The binder covered a largely nonpolar surface on a STAS/SEC14 domain-containing protein from Burkholderiales, formed by two helical stretches and neighbouring loops, with a few polar and charged side chains mixed in.

Target sequence: MTKPFPPHGKYKIYCDGRLLVTEVVGPWNVEFIRDWSSAAIPLCEELKSQAPWIAVAMISGSMLATPEAMDALRKVIRNSVQHYGCIAHVLVAEPTVAGRGIVEWAFQKTYDGLSQSAFFDDYESAKAWSLALLASHPKSS

Starting minibinder, 76 residues: SSEGAEPFIDLTKKTDSPELFSIALQLLLKFGVESQELFDVIVEKIEEFKDYQDPSFLAARIKFFETRARFLRENN

The binder met this surface mainly through its first two helices. Each step below was compared with the parent sequence, meaning the best design up to that point. All structures and outcomes were computed, and none was measured in an experiment.

## Step 1: Ala24Trp

The mutation was Ala24Trp, and the predicted hold on the target became much looser. In binder helix 2, Ala24 had only grazed the target's Leu64 and Ile102. With tryptophan there, the binder could not be placed reliably, which suggests that the double ring was too large for the space.

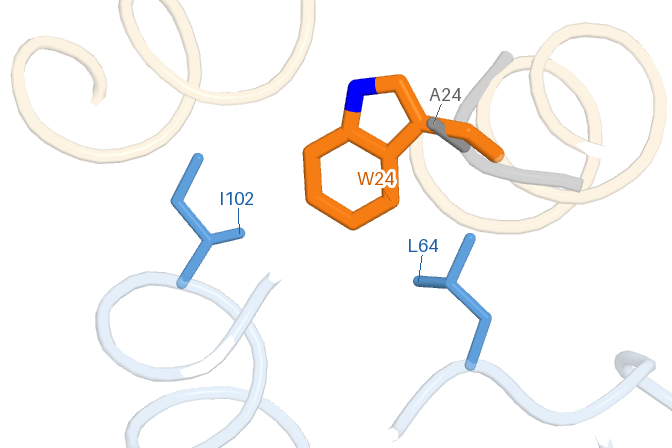
Ala24Trp beside target Leu64 and Ile102, with the old side chain in gray, the new one in orange and target residues in blue. In every panel, a dashed line is a polar contact in that particular model; the text counts only contacts that most of the models share.

## Step 2: Ile62Ala

After Ile62Ala, the binder was predicted to bind tighter, and this variant became the parent sequence. Position 62 lay in binder helix 4, where neither side chain kept up any contact with the target. An indirect effect on the binder's fold is possible, but the contacts did not explain the gain.

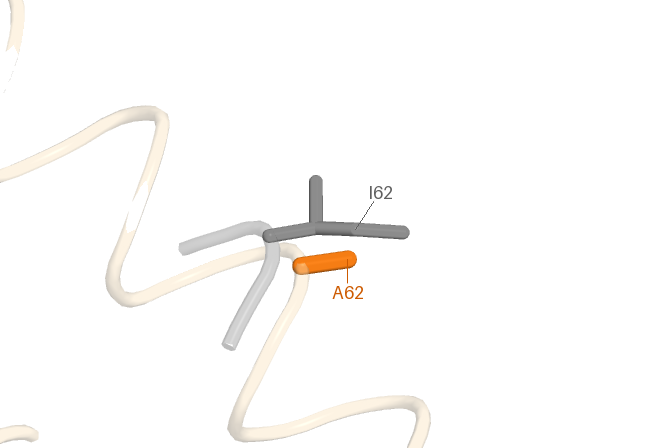
Ile62Ala, with no target residue near enough to be drawn.

## Step 3: Pro7Leu

In the modelled complex, Pro7Leu was an affinity-reducing change. Pro7, in binder helix 1, had rested against target Gly101 and Ile102. Leucine kept those partners and reached Trp105, but binder Leu11 lost target Leu64 and binder Leu20 lost target Pro27. The longer side chain may have shifted the binder, gaining a local contact at the expense of the wider fit.

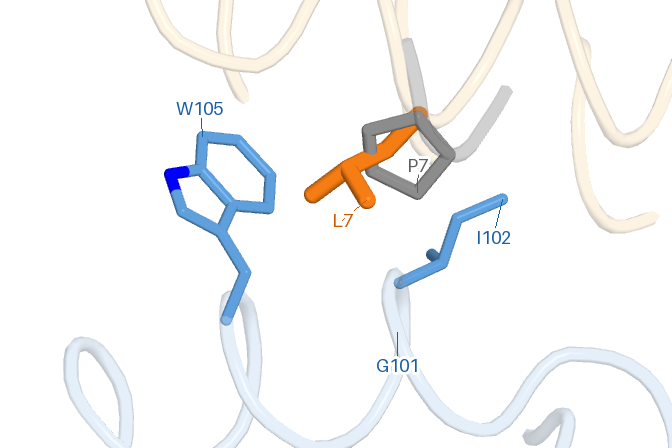
Pro7Leu with target Gly101, Ile102 and Trp105.

## Step 4: Gln36Lys

With Gln36Lys, the computed hold was neither tighter nor looser, and the mutation was not kept. Neither residue at this site in binder helix 3 engaged the target steadily, so the added positive charge probably had little to act on.

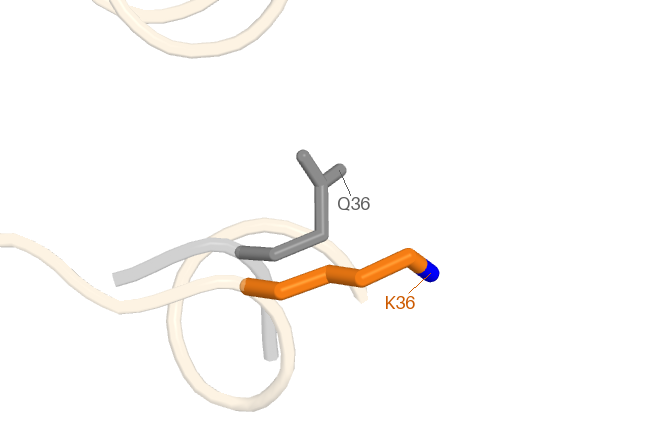
Gln36Lys, with no target residue within drawing range.

## Step 5: Phe8Met

After Phe8Met, the binder was expected to bind far more loosely. Phe8, in binder helix 1, had lain against target Ile102 and Trp105, whereas the variant gave no dependable bound structure. Methionine is also hydrophobic, so the site seemed to need the shape of a flat, rigid ring as well.

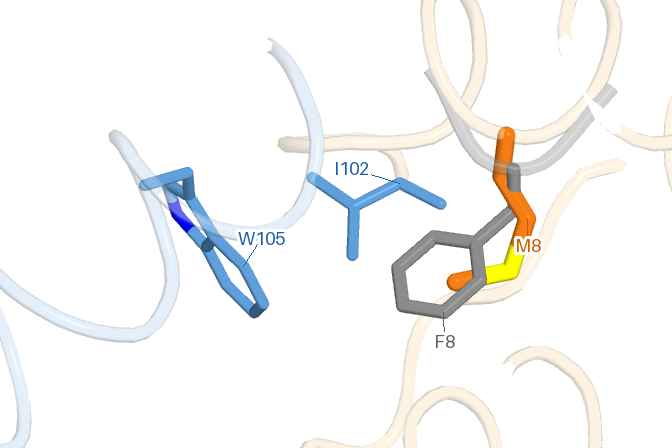
Phe8Met with target Ile102 and Trp105.

## Step 6: Phe8Glu

Phe8Glu sharply reduced predicted affinity. It replaced the same ring with a carboxylate, and the binder's position became uncertain. Burying a charge against target Ile102 and Trp105 would presumably strip it of water without supplying an opposite charge.

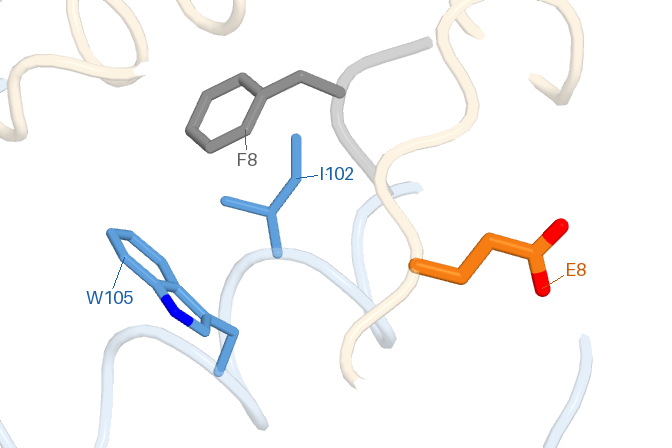
Phe8Glu laid onto the parent's pose, with target Ile102 and Trp105.

## Step 7: Leu11Pro

The mutation was Leu11Pro, and the modelled grip was much looser. Leu11 had touched target Leu64 and Ile102 from binder helix 1, and no convincing complex emerged with proline. Proline has less reach and lacks the backbone NH used in helical hydrogen bonds, so it may have both removed the contact and distorted the helix.

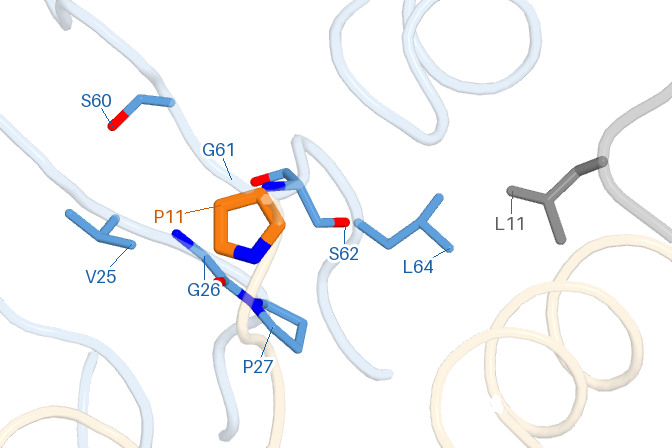
Leu11Pro laid onto the parent's pose, with target residues including Pro27, Ser62 and Leu64.

## Step 8: Glu3Tyr

After Glu3Tyr, binding was predicted to be much weaker. Glu3, in the binder's N-terminal loop, had formed a salt bridge with target Lys109 in the starting design, though in the parent sequence it only brushed Lys109 and Trp105. Tyrosine settled against Trp105 alone. Losing the negative charge near the lysine may have mattered, but such faint contacts hardly explained so large a drop.

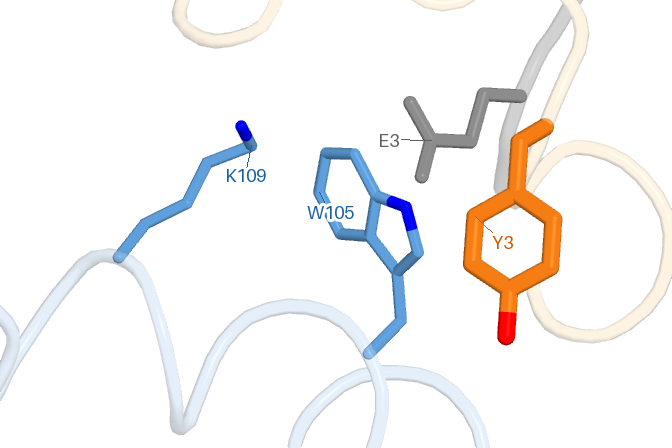
Glu3Tyr with target Trp105 and Lys109.

## Step 9: Ile23Met

Ile23Met was computed to lower affinity. Ile23, in binder helix 2, had fitted against target Pro27, Leu64 and Thr66, and methionine gave up Thr66. Binder Leu11 also parted from target Leu64, and binder Leu20 from target Pro27. A flexible, unbranched chain apparently seated this region less well.

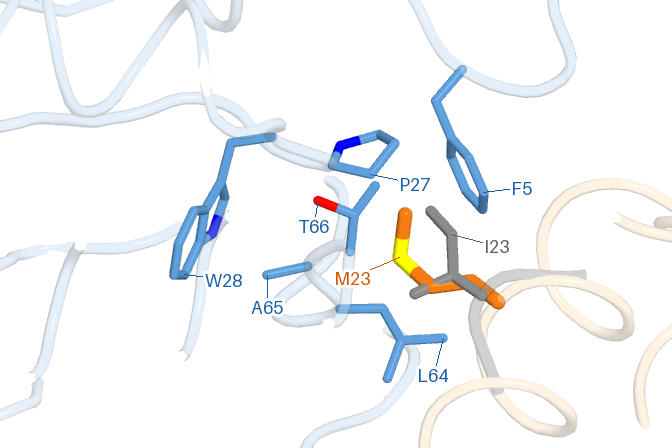
Ile23Met with target residues including Pro27, Leu64 and Thr66.

## Step 10: Gln26Tyr

With Gln26Tyr, the predicted hold loosened greatly. Gln26, in binder helix 2, had leaned on target Pro67, and the variant had no well-defined binding mode. Aromatic rings often pair well with proline, but this spot may have lacked room for one.

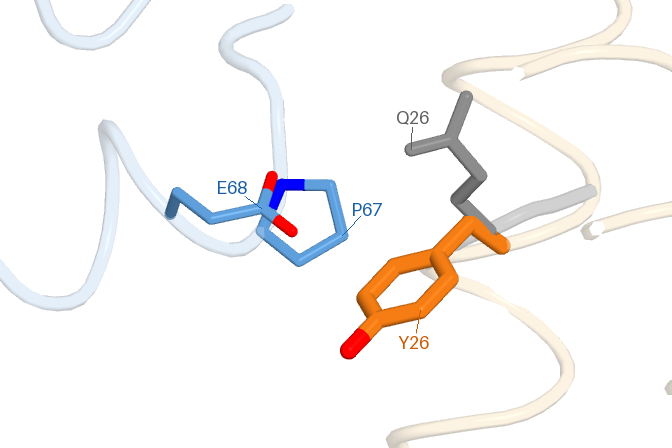
Gln26Tyr laid onto the parent's pose, with target Pro67 and Glu68.

## Step 11: Ala24Leu

After Ala24Leu, the binder was expected to bind about as before, so the parent sequence kept alanine. Leucine made firmer contact with target Ile102, where alanine had merely skimmed Ile102 and Leu64. Taken with the tryptophan variant, this suggested room for a medium-sized side chain but little reward for filling it.

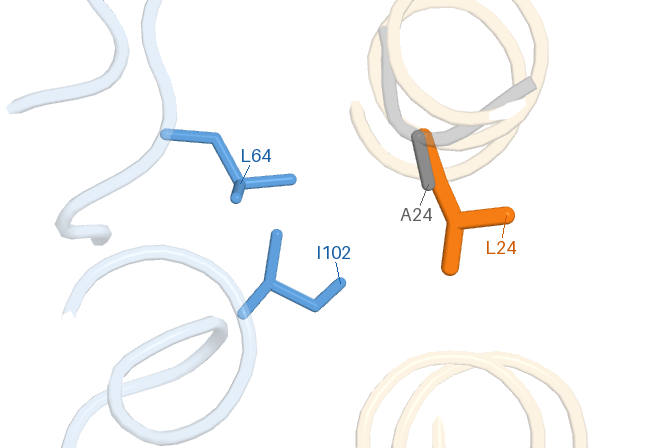
Ala24Leu with target Leu64 and Ile102.

## Step 12: Ile23Val

Ile23Val was predicted to be a strongly affinity-reducing change. Valine keeps isoleucine's branching and is just one carbon smaller, yet the binder no longer docked with any certainty. That extra reach was probably needed to span target Pro27, Leu64 and Thr66.

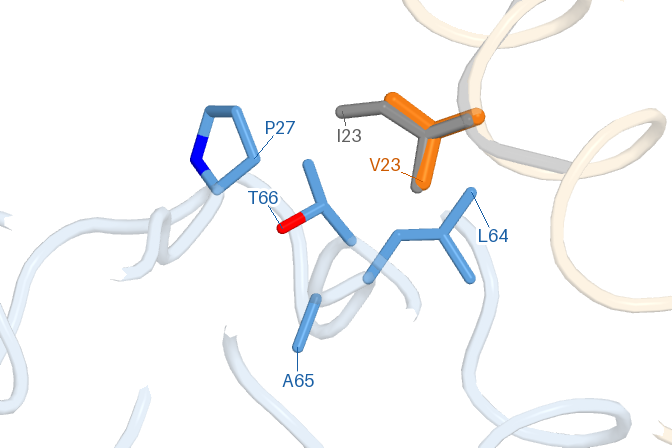
Ile23Val with target Pro27, Leu64, Ala65 and Thr66.

## Step 13: Ile23Gly

The mutation was Ile23Gly, and the computed hold was far looser. Glycine left no side chain to meet target Pro27, Leu64 and Thr66, and no trustworthy complex resulted. The likely cause was lost hydrophobic contact, perhaps compounded by glycine's poor tendency to form helices.

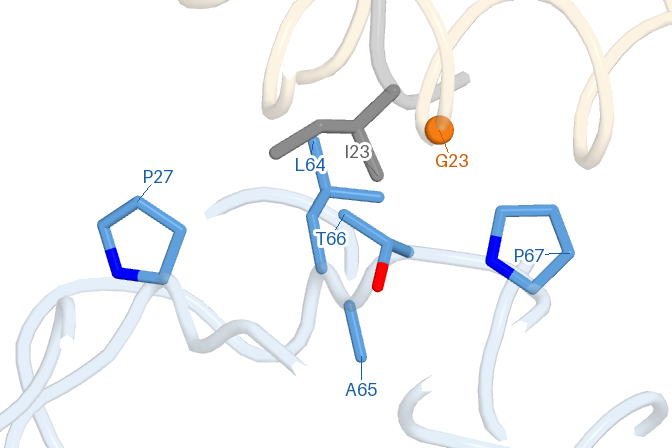
Ile23Gly with target Pro27 and Leu64 through Pro67.

## Step 14: Leu27Phe

After Leu27Phe, the binder was predicted to bind much more loosely. Leu27, in binder helix 2, had sat against target Pro67, while the variant's placement was unresolved. Both side chains are hydrophobic, so the broader, stiffer ring was plausibly a mismatch in shape.

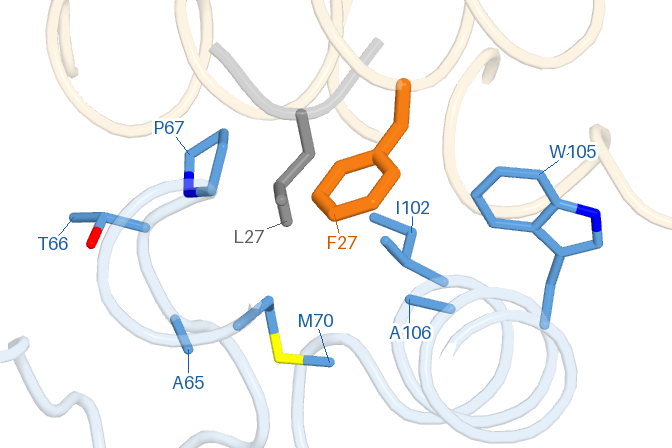
Leu27Phe with target residues including Pro67, Met70, Ile102 and Trp105.

## Step 15: Leu20Phe

Leu20Phe reduced the modelled affinity. Leu20, in binder helix 2, had contacted target Pro27. Phenylalanine added Ser62, Leu64 and Ala98, but binder Ile23 lost target Leu64. The ring may have crowded these target loops or covered the serine hydroxyl without offering it a partner.

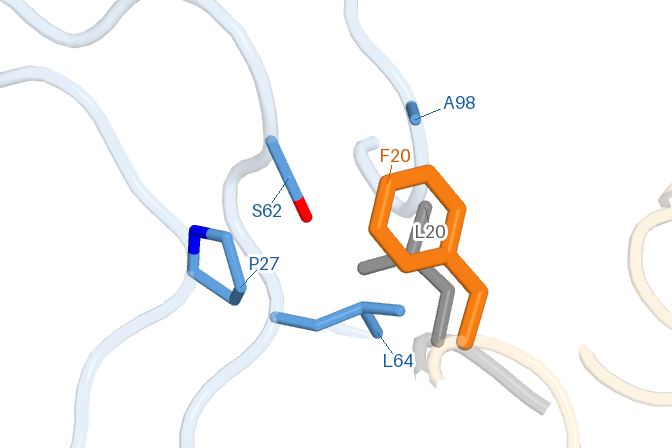
Leu20Phe with target Pro27, Ser62, Leu64 and Ala98.

## Step 16: Phe8Tyr

With Phe8Tyr, the predicted grip was looser. Tyrosine retained target Ile102 but lost Trp105, and binder Leu11 slipped off target Leu64. Keeping a ring cost less than methionine or glutamate had, though the added hydroxyl seemed to disturb how it sat.

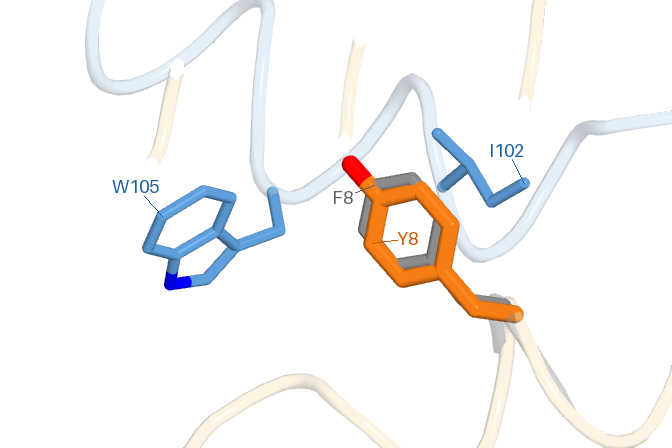
Phe8Tyr with target Ile102 and Trp105.

## Step 17: Leu11Phe

After Leu11Phe, the binder was expected to bind tighter, and the mutation joined Ile62Ala in the parent sequence. Phenylalanine preserved leucine's contacts with target Leu64 and Ile102 and extended to Gly99. Glycine leaves its backbone open to a flat ring, and that added coverage may have outweighed binder Ile23 losing touch with target Leu64.

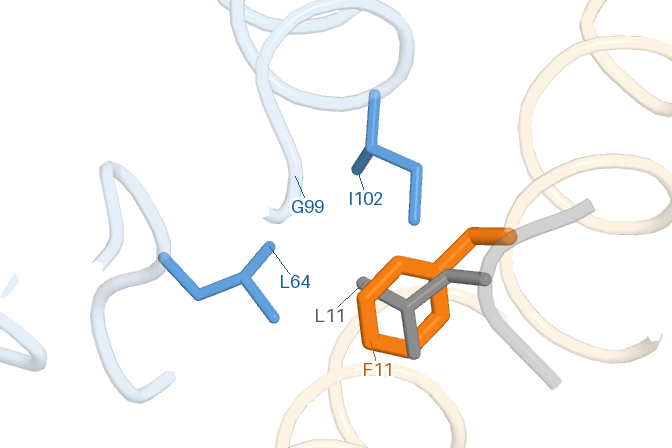
Leu11Phe with target Leu64, Gly99 and Ile102.

## Step 18: Leu20Asn

Leu20Asn was computed to enhance affinity and was carried forward. In the parent sequence, binder Leu20 had by then lain against target Pro27, Ser62 and Leu64. Asparagine let go of Pro27, kept Leu64 and formed a hydrogen bond to Ser62. Binder Phe11 also reached target Ala98, and binder Ile23 regained target Leu64. A compact amide probably suited the serine better than leucine or phenylalanine did, while letting its neighbours settle.

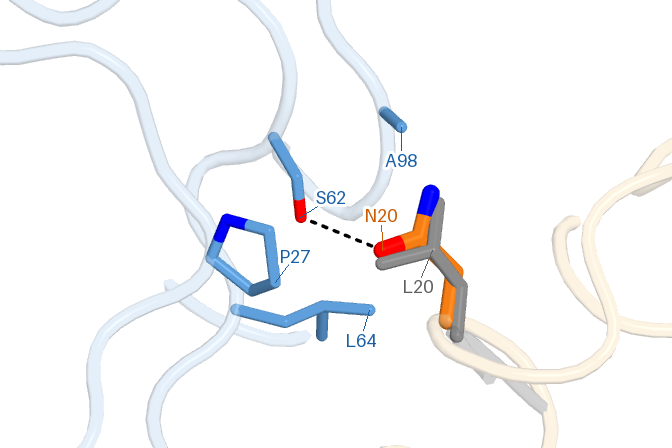
Leu20Asn with target Pro27, Ser62, Leu64 and Ala98.

## The final design

The best design overall was Leu11Phe + Leu20Asn + Ile62Ala. It was predicted to bind far better than the start, and its interface was modelled with confidence.

Final sequence: SSEGAEPFIDFTKKTDSPENFSIALQLLLKFGVESQELFDVIVEKIEEFKDYQDPSFLAARAKFFETRARFLRENN

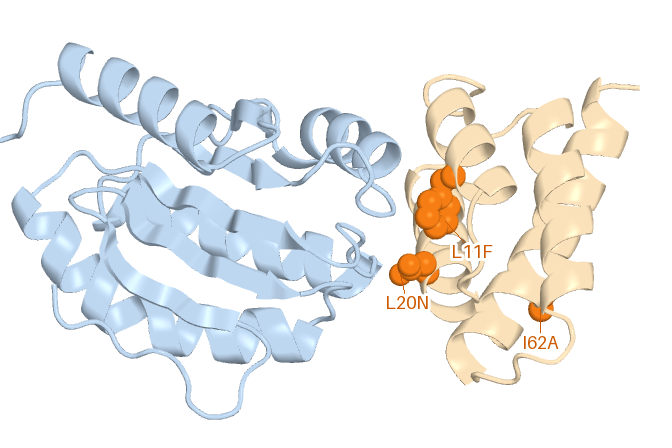
The whole final complex, with the target in pale blue, the binder in pale orange and the side chains of Leu11Phe + Leu20Asn + Ile62Ala as orange spheres.

## What this target wants

The predictions favored closely fitted hydrophobic side chains, supported by a few polar partners. On binder helix 1, that meant a compact Pro7 against target Gly101 and Ile102, Phe8 against Ile102 and Trp105, and Phe11 across Leu64, Ala98, Gly99 and Ile102.

On binder helix 2, they favored a small hydrogen-bonding residue, Asn20, facing target Ser62, although it was tried only alongside Phe11. Position 23 preferred isoleucine's length and branching against target Pro27 and Leu64 through Thr66. Position 24 accepted alanine or leucine, and binder Gln26 and Leu27 suited the surface around target Pro67. Away from the interface, binder Ala62 was favored for reasons that remained unclear.

The final model also had salt bridges from binder Glu3 to target Lys109 and from binder Lys30 to target Asp71, with binder Phe31 and Val33 against target Trp105. Of these binder residues only Glu3 was varied, and it fared much better than tyrosine.

The predictions argued against aromatic bulk at binder positions 20, 24, 26 and 27, leucine at 7, proline at 11, and even conservative replacements for Phe8 or Ile23. Touching more of the target did not by itself improve predicted binding, so a new contact is best judged together with what happens to its neighbours.